# Nanobody variants against an AraC-type domain protein

The target was an AraC-type arabinose-binding/dimerisation domain-containing protein from Bacillota.

Target sequence: MVEQIFKLTGGNDKVVEKVILDENLHYMHVIINQSDGFPEHFTNAVVYMTVVRGIVSLKLSDQDYYAYPAGTVLKIPINTKMVLNNFNPETLELILIKAPPPAELPE

Starting nanobody, numbered sequentially along the chain: DVQLVESGGGLVQAGGSLRLSCAASGFTLSTVYLYWGRQAPGKGREWVSGINQPIGLIAYAKSVKGRFTISRDNAKNTLYLQMNNLKPEDTALYYCARVDPGPPGRFYWGQGTQVTVSS

Computed backbone of the complex, before any changes:
């Protein structure tokens, strides 16, 4: 088979998985419950974020928090300060793609 | 204008109870997602409990589940947080917030009401 096949973990339990890590991109899949999130950090690549389910709450750079519902795609620059939370009862599910991938270490 | 005004905070002994209120104006509670957050001195904002009116979901942070109850009174356009079995670590400024769906969705929150739990 010429295609490579990857399967995303289903369900509502917390998942942080690195689905594809190659020279072209890093493909990440995230499921987080209400009250959960990622602490303040700086992006180490351009991030293309797709909201698959739920609503993501993001604080980017020196902006305030904003919410982005399912069906939203965000392009977030490299070296952007980011706080990511689920402030909603619904399960939050995201696809994050880093392209080009970080120069040194995968996350 | 969208406004959220919290009340009902105060000083209470550990094991005690308080009921917080969030009076909403400029919108109808039944059409939006609302939550209670809190911020302890020197700490970031923590999500406490939320209610998504359009789909009827209610959730609680692990630290408060079983002790706190979120509810609403649509006739009074008011959100409530019943806090039971309070602990010193519950000491914080409590605020309610409205989140619009977006994208981008705006957050609206009040100035908060202080809850202080003595040991």
């Amino acid at each position: 088979m010429v295609e490579q096949i990857f399967k995303l973990t289903g369900g509502n339990d917390k998942v942080v998985e690195k689905v594809i890590l190659d020279e072209n991109l890093h493909y990440m899949h995230v499921i987080i419950n209400q009250s959960d999130g990622f602490p303040e950090h700086f992006t180490n690549a351009v991030v293309y974020m797709t909201v698959v389910r739920g609503i993501v709450s993001l604080k980017l750079s020196d902006q305030d928090y904003y919410a982005y519902p399912a069906g939203t795609v965000l392009k977030i620059p490299i070296n952007t300060k980011m706080v990511l939370n689920n402030f909603n009862p619904e399960t939050l599910e995201l696809i994050l793609i880093k392209a080009p991938p970080p120069a040194e270490l995968p996350e | 204008d969208v406004q959220l005004v919290e009340s009902g905070g105060g000083l209470v002994q550990a094991g005690g109870s308080l009921r917080l209120s969030c009076a909403a104006s400029g919108f109808t509670l039944s059409t939006v997602y609302l939550y209670w957050g809190r911020q302890a001195p020197g700490k970031g904002r923590e999500w406490v409990s939320g209610i998504n009116q359009p789909i009827g979901l209610i959730a609680y942070a692990k630290s408060v589940k079983g002790r706190f109850t979120i509810s609403r009174d649509n006739a009074k356009n008011t959100l409530y947080l019943q806090m039971n079995n309070l602990k010193p670590e519950d000491t914080a400024l409590y605020y309610c917030a409205r989140v619009d769906p977006g994208p981008p969705g705006r957050f609206y929150w009040g100035q908060g009401t202080q809850v202080t739990v003595s040991s």

All structures were computed, and the binding effects estimated from them have not been checked by experiment.

## Variant 1

Nanobody Tyr33 was changed to Arg in CDR1, and Pro103 to Lys in CDR3. The tyrosine had grazed target Asn88, while the proline had rested against target Pro69 and Thr72. The pair was predicted to destabilize the complex, so the starting sequence remained the working design. No reliable pose emerged. Flexible cations may have fitted less well than the rings, but neither change was isolated.

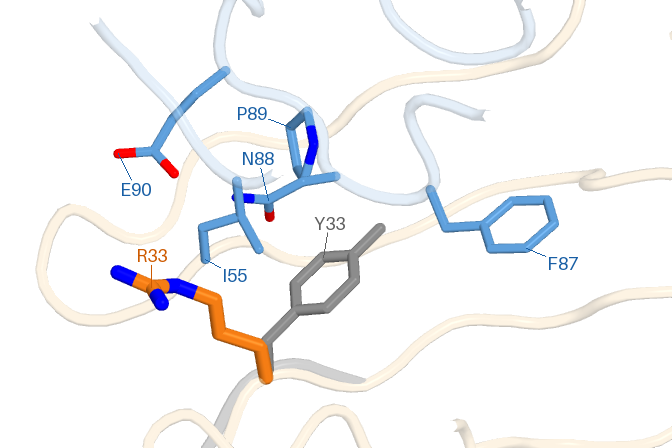
Tyr33 (gray) to Arg (orange), overlaid on the earlier pose, with target Ile55, Phe87, Asn88, Pro89 and Glu90 in blue. Only one of the repeated predictions is pictured each time, with dashes for its possible hydrogen bonds; the text counts only contacts that most of the models share.

## Variant 2

Val99, in marginal contact with target Ala67, was changed to Leu in CDR3. The modelled interface deteriorated, and the change was dropped. The nanobody's placement became uncertain, leaving no contacts to explain the result.

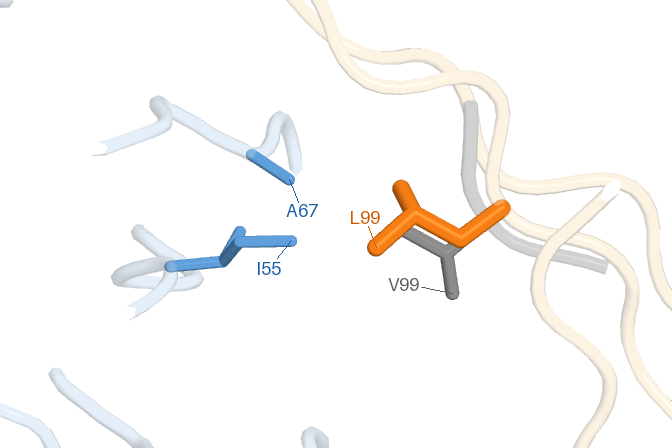
Val99 to Leu beside target Ile55 and Ala67.

## Variant 3

In CDR2, Gly50, which had no consistent target contact, was changed to Asn. This was expected to hurt binding and was not kept. The variant lacked a dependable pose, possibly because an added side chain crowded neighbouring interface residues.

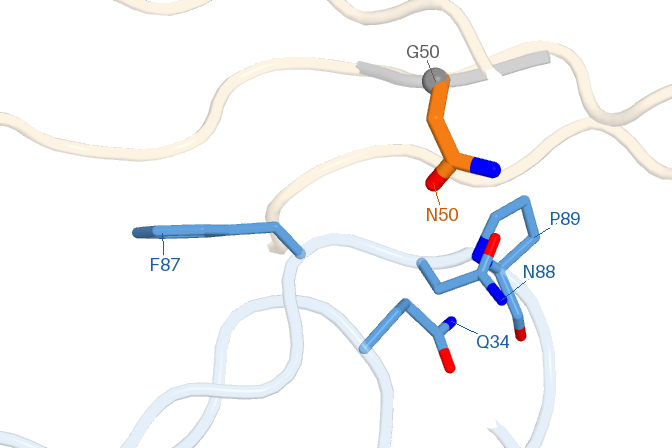
Gly50 to Asn on the earlier pose, near target Gln34, Phe87, Asn88 and Pro89.

## Variant 4

Arg106 of CDR3, which had brushed target Tyr66, was changed to Leu. The change was predicted to impair binding, and arginine stayed. No clear binding mode remained, suggesting that arginine contributed more than its light contact implied.

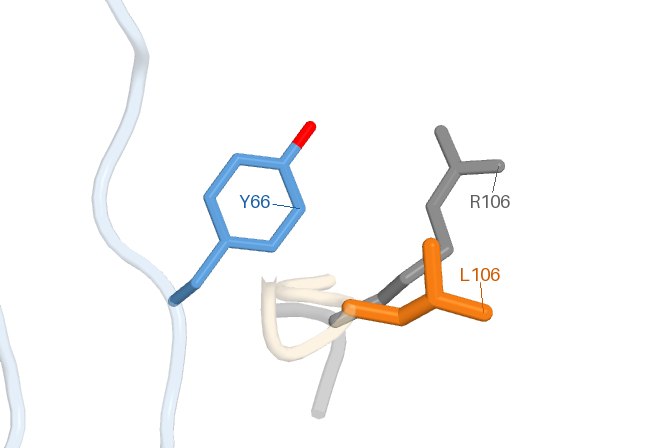
Arg106 to Leu on the earlier pose, beside target Tyr66.

## Variant 5

Two CDR2 changes were combined, Asn52 to Ser and Ile58 to Thr. Asn52 had lain against target Pro89 and hydrogen-bonded to target Glu90, while Ile58 had only skimmed that proline. The pair was predicted to stabilize the complex and entered the working design.

Ser52 preserved both interactions, and Thr58 lightly touched target Gln34 and Pro89. Nanobody Tyr33 gained packing and a hydrogen bond with target Glu90, which nanobody Ile55 no longer contacted, and nanobody Tyr35 gained a hydrogen bond to target Asn88. The smaller side chains may have let the tyrosines settle closer, although neither change could be credited alone.

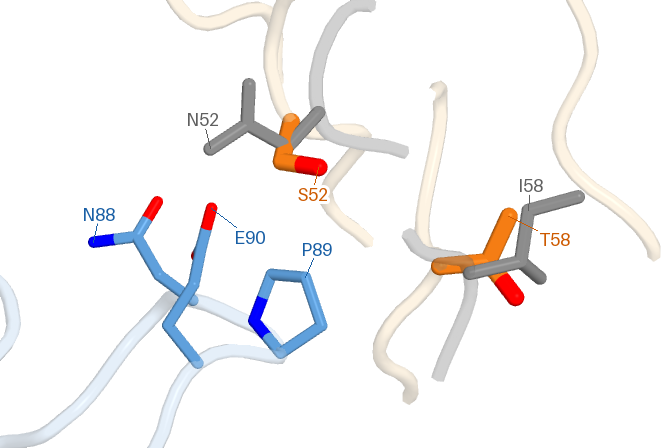
Asn52 to Ser and Ile58 to Thr, with target Asn88, Pro89 and Glu90.

## Variant 6

Pro54, a CDR2 residue without a lasting target contact, was changed to Gly. The modelled interface deteriorated sharply, and proline was retained. The nanobody could not be placed reliably, perhaps because glycine loosened a loop that proline had held in shape.

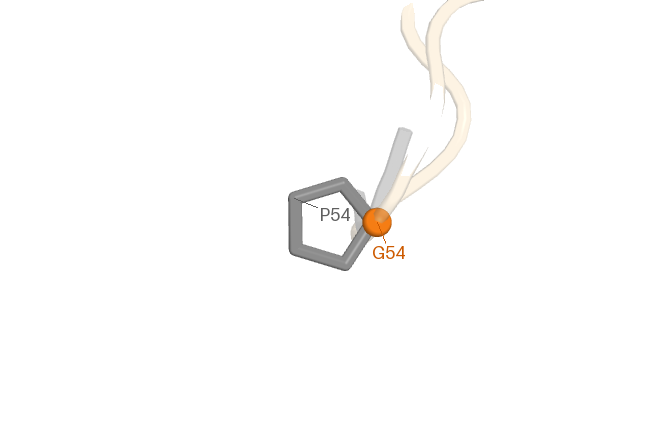
Pro54 to Gly on the earlier pose, with no target residue close enough to draw.

## Variant 7

Nanobody Ala59 was changed to Thr, and Phe107 to Ile. The alanine had nestled against target Gln34, Asn88 and Pro89, and the phenylalanine against target Tyr65, Tyr66, Ala67 and Phe87. The combination was predicted to destabilize the complex severely and was discarded. No trustworthy pose remained. Crowding at position 59, loss of the aromatic ring at 107, or both could have been responsible.

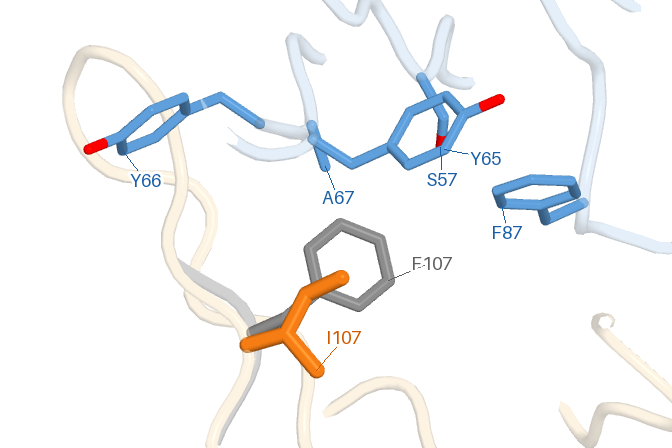
Phe107 to Ile on the earlier pose, with target Ser57, Tyr65, Tyr66, Ala67 and Phe87.

## Variant 8

In CDR3, Pro104 was changed to Tyr, and Gly105 to Val. The proline had leaned on target Tyr66 and Tyr68, and the glycine had shared a backbone-to-backbone hydrogen bond with target Ala67. Together the changes were expected to hurt binding greatly, and neither was kept. The pose became undefined. Proline and glycine often shape tight turns, so bulkier replacements may have disrupted the backbone pairing.

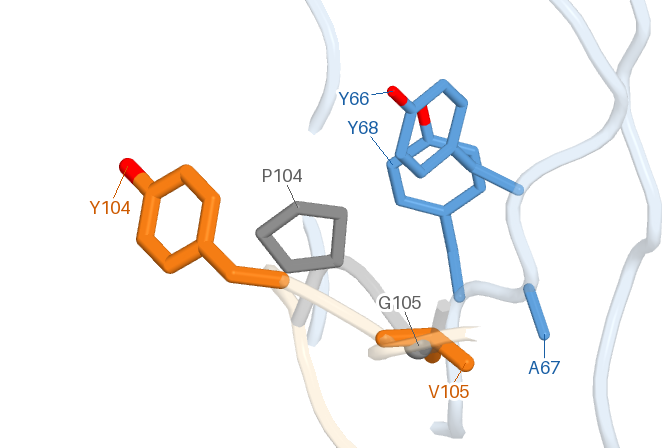
Pro104 to Tyr and Gly105 to Val on the earlier pose, with target Tyr66, Ala67 and Tyr68.

## Variant 9

Tyr35 of CDR1 was changed to Thr. It had packed against target Phe87 and Asn88 and hydrogen-bonded to the latter. The change was predicted to impair binding substantially and was rejected. No convincing pose was found; threonine retained a hydroxyl but probably lacked the ring's reach and surface.

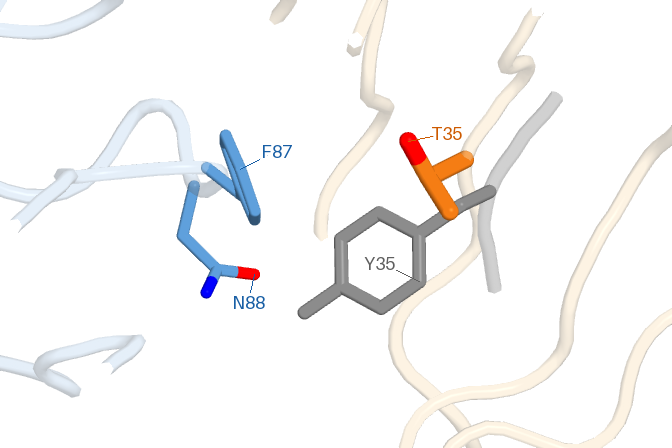
Tyr35 to Thr beside target Phe87 and Asn88.

## Variant 10

Nanobody Arg106, still just touching target Tyr66, was changed to Glu. The modelled interface deteriorated markedly, leaving the working design unchanged. The variant had no secure placement. Charge reversal may have been unfavorable near the aromatic ring or against this acidic target.

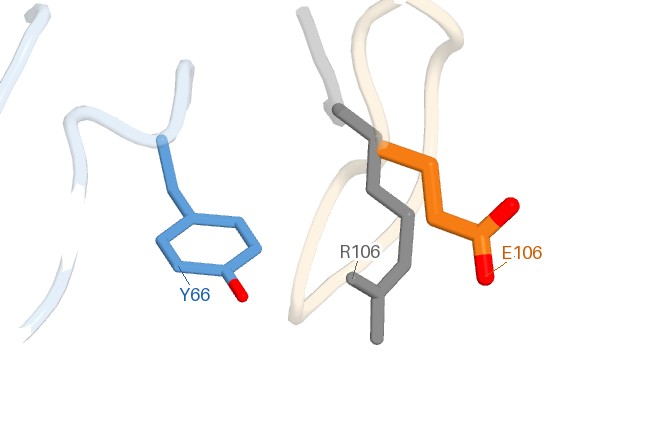
Arg106 to Glu on the earlier pose, beside target Tyr66.

## Variant 11

The same Arg106, at the edge of target Tyr66, was changed to Pro. This was predicted to destabilize the complex strongly and was set aside. The pose was again unresolved. Proline may have strained the loop, but the losses with leucine and glutamate also pointed to a role for the long, cationic side chain.

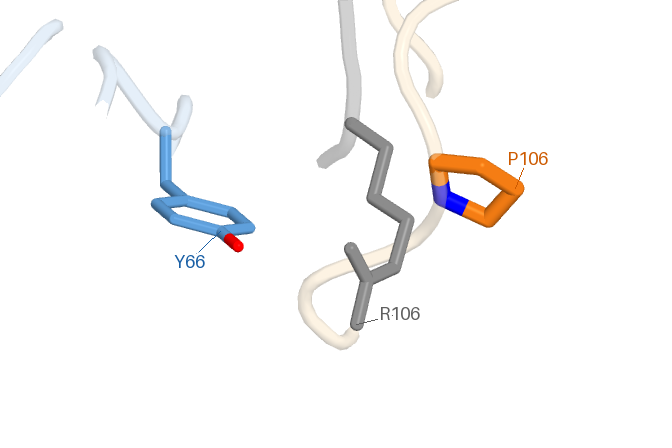
Arg106 to Pro on the earlier pose, beside target Tyr66.

## Variant 12

Nanobody Pro103, which had sat against target Pro69 and Thr72, was changed to Met. This was expected to hurt binding badly, and proline stayed. No reliable arrangement emerged. As with the earlier lysine, a flexible chain may have failed to replace the ring's restraint on CDR3.

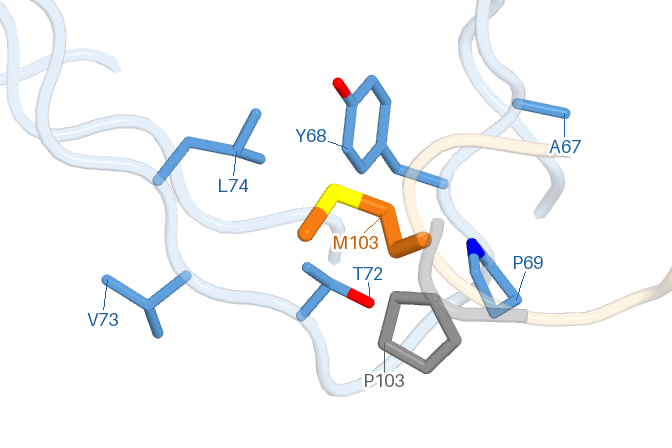
Pro103 to Met on the earlier pose, with target residues including Tyr68, Pro69 and Thr72.

## Variant 13

Thr28 of CDR1, which made no persistent target contact, was changed to Ile. Predicted binding was essentially unchanged, and the variant was not adopted. Isoleucine did not engage the target either, consistent with a position outside the interface.

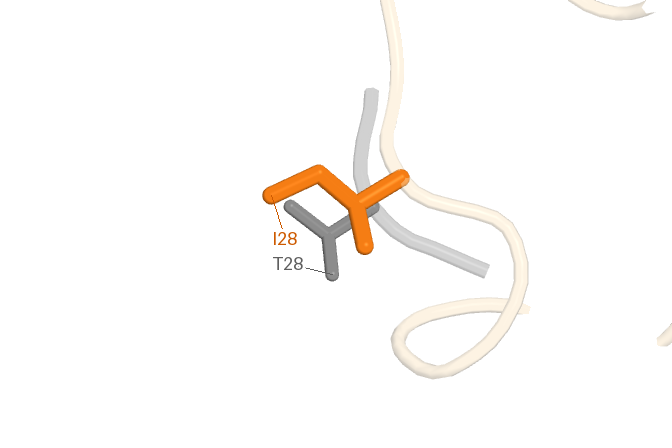
Thr28 to Ile, with no target residue close enough to draw.

## Variant 14

Nanobody Ile55, by then without a regular target contact, was changed to Thr. The modelled interface improved, and the variant became the working design. Thr55 hydrogen-bonded to target Glu90, while nanobody Tyr33 lost its bond and packing there. A small hydroxyl-bearing residue probably suited the carboxylate better than a hydrocarbon did.

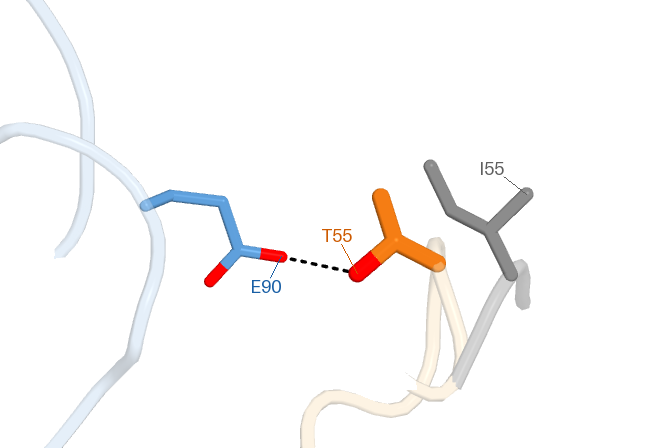
Nanobody Ile55 to Thr beside target Glu90.

## Variant 15

In CDR1, Val32, which had no sustained target contact, was changed to Tyr. This was predicted to improve binding and was carried forward. Tyr32 also lacked a stable contact, but nanobody Lys62 now lay against target Ser35. Any benefit appeared indirect, and the contacts did not reveal its cause.

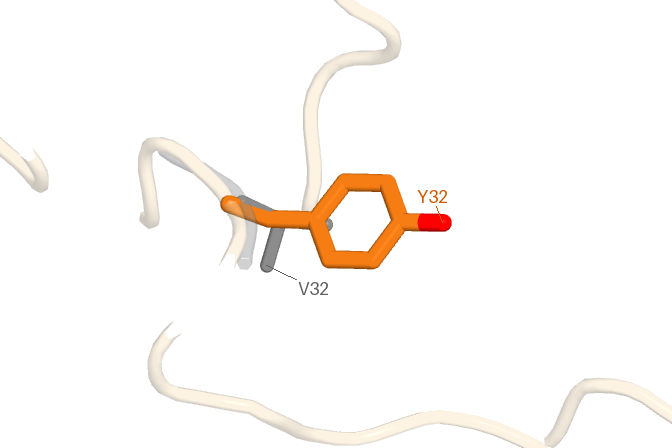
Val32 to Tyr, with no target residue close enough to draw.

## Variant 16

Nanobody Val99, still only grazing target Ala67, was again changed to Leu. The change was expected to help binding and joined the working design. Leu99 packed against target Ala67, while nanobody Pro103 lost contact with target Pro69. The longer side chain plausibly closed a small hydrophobic gap. Its opposite effect in variant 2 suggested a dependence on the changes adopted in between.

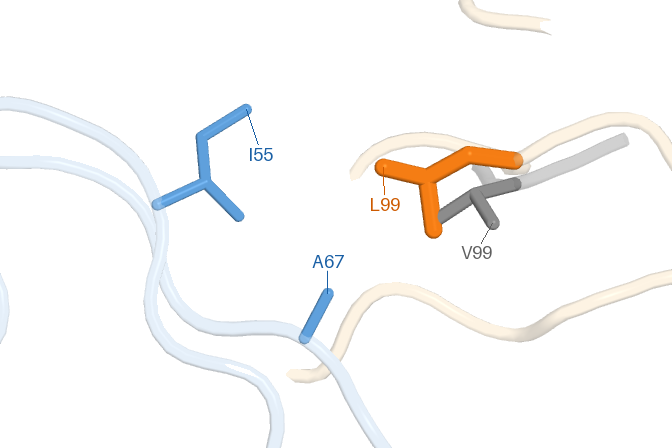
Val99 to Leu beside target Ile55 and Ala67.

## Variant 17

Nanobody Thr58, whose backbone by then hydrogen-bonded to target Gln34, was changed to Trp. The variant was predicted to destabilize the complex, so threonine remained. Trp58 only brushed target Gln34 and Pro89, and the bond was lost, possibly because the bulky indole displaced the backbone.

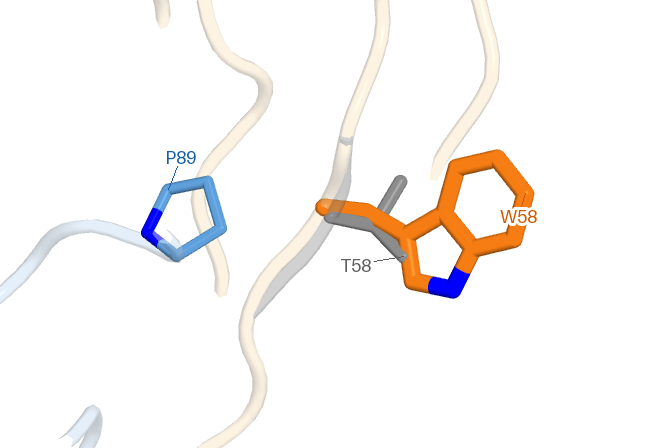
Thr58 to Trp near target Pro89.

## Variant 18

Leu57 of CDR2, which had rested on target Pro89, was changed to Lys. The modelled interface was about as favorable as before, and leucine was kept. Lys57 lay against the same proline, its methylene groups presumably standing in for leucine.

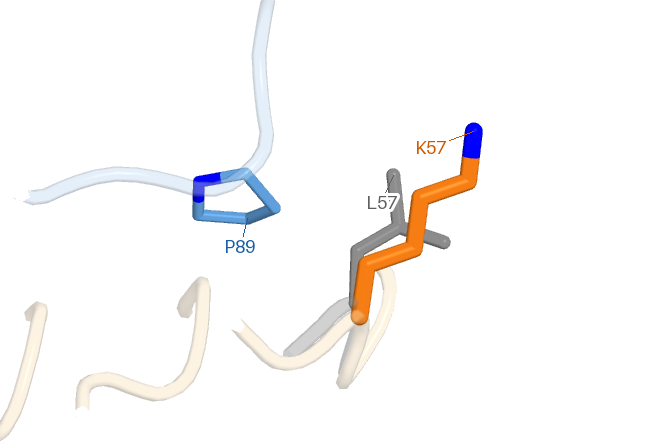
Leu57 to Lys beside target Pro89.

## Variant 19

Nanobody Leu34, which had no steady partner on the target, was changed to Met. Little effect on binding was expected, and the working design stood. Met34 likewise formed no lasting contact, so the exchange was probably absorbed within the nanobody fold.

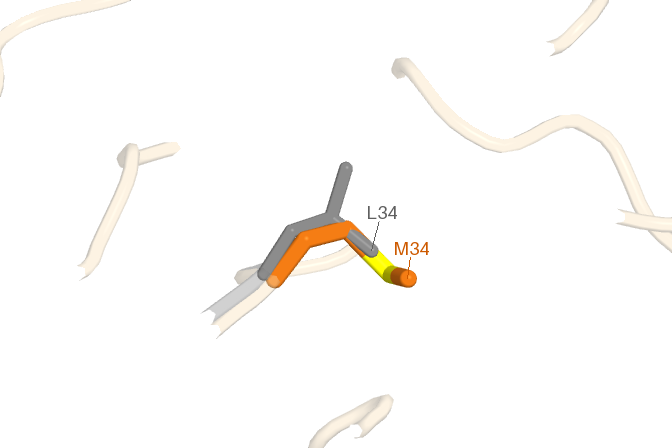
Leu34 to Met, with no target residue close enough to draw.

## Final design and target preferences

The best design combined Val32 to Tyr, Asn52 to Ser, Ile55 to Thr, Ile58 to Thr and Val99 to Leu. It was predicted to bind far better than the starting nanobody, with a confidently modelled interface.

Final sequence: DVQLVESGGGLVQAGGSLRLSCAASGFTLSTYYLYWGRQAPGKGREWVSGISQPTGLTAYAKSVKGRFTISRDNAKNTLYLQMNNLKPEDTALYYCARLDPGPPGRFYWGQGTQVTVSS

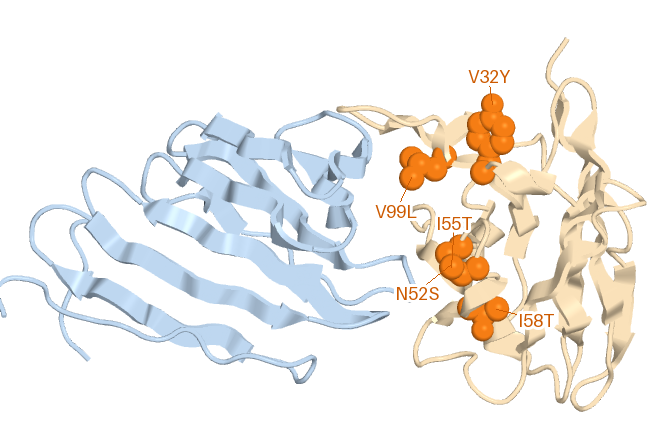
The final complex, with the target pale blue, the nanobody pale orange and side chains differing from the start as orange spheres.

Around target Phe87 to Glu90, the predictions favored aromatic packing supported by small hydroxyl-bearing residues. Nanobody Tyr35 and Trp47 covered target Phe87, while nanobody Tyr33 and Ser52 hydrogen-bonded to target Glu90. Threonine was preferred at nanobody position 55, although its bond to that glutamate did not persist in the final model. Target Pro89 accepted either leucine or lysine at nanobody position 57, alongside the small Ala59. Nearby, the backbones of nanobody Thr58 and Tyr60 bonded to target Gln34, and nanobody Lys62 formed a salt bridge with target Asp36.

Along target Tyr65 to Thr72, the predictions favored a CDR3 retaining Pro103, Pro104 and Gly105 for shape and backbone pairing, followed by cationic Arg106 and aromatic Phe107. Positions 59, 104, 105 and 107 were varied only in pairs, leaving their individual needs uncertain, and Leu99 was favored only in the later background. The predictions argued against replacing nanobody Pro54, Pro103 or Arg106, shortening Tyr35, or adding bulk at positions 50 and 58.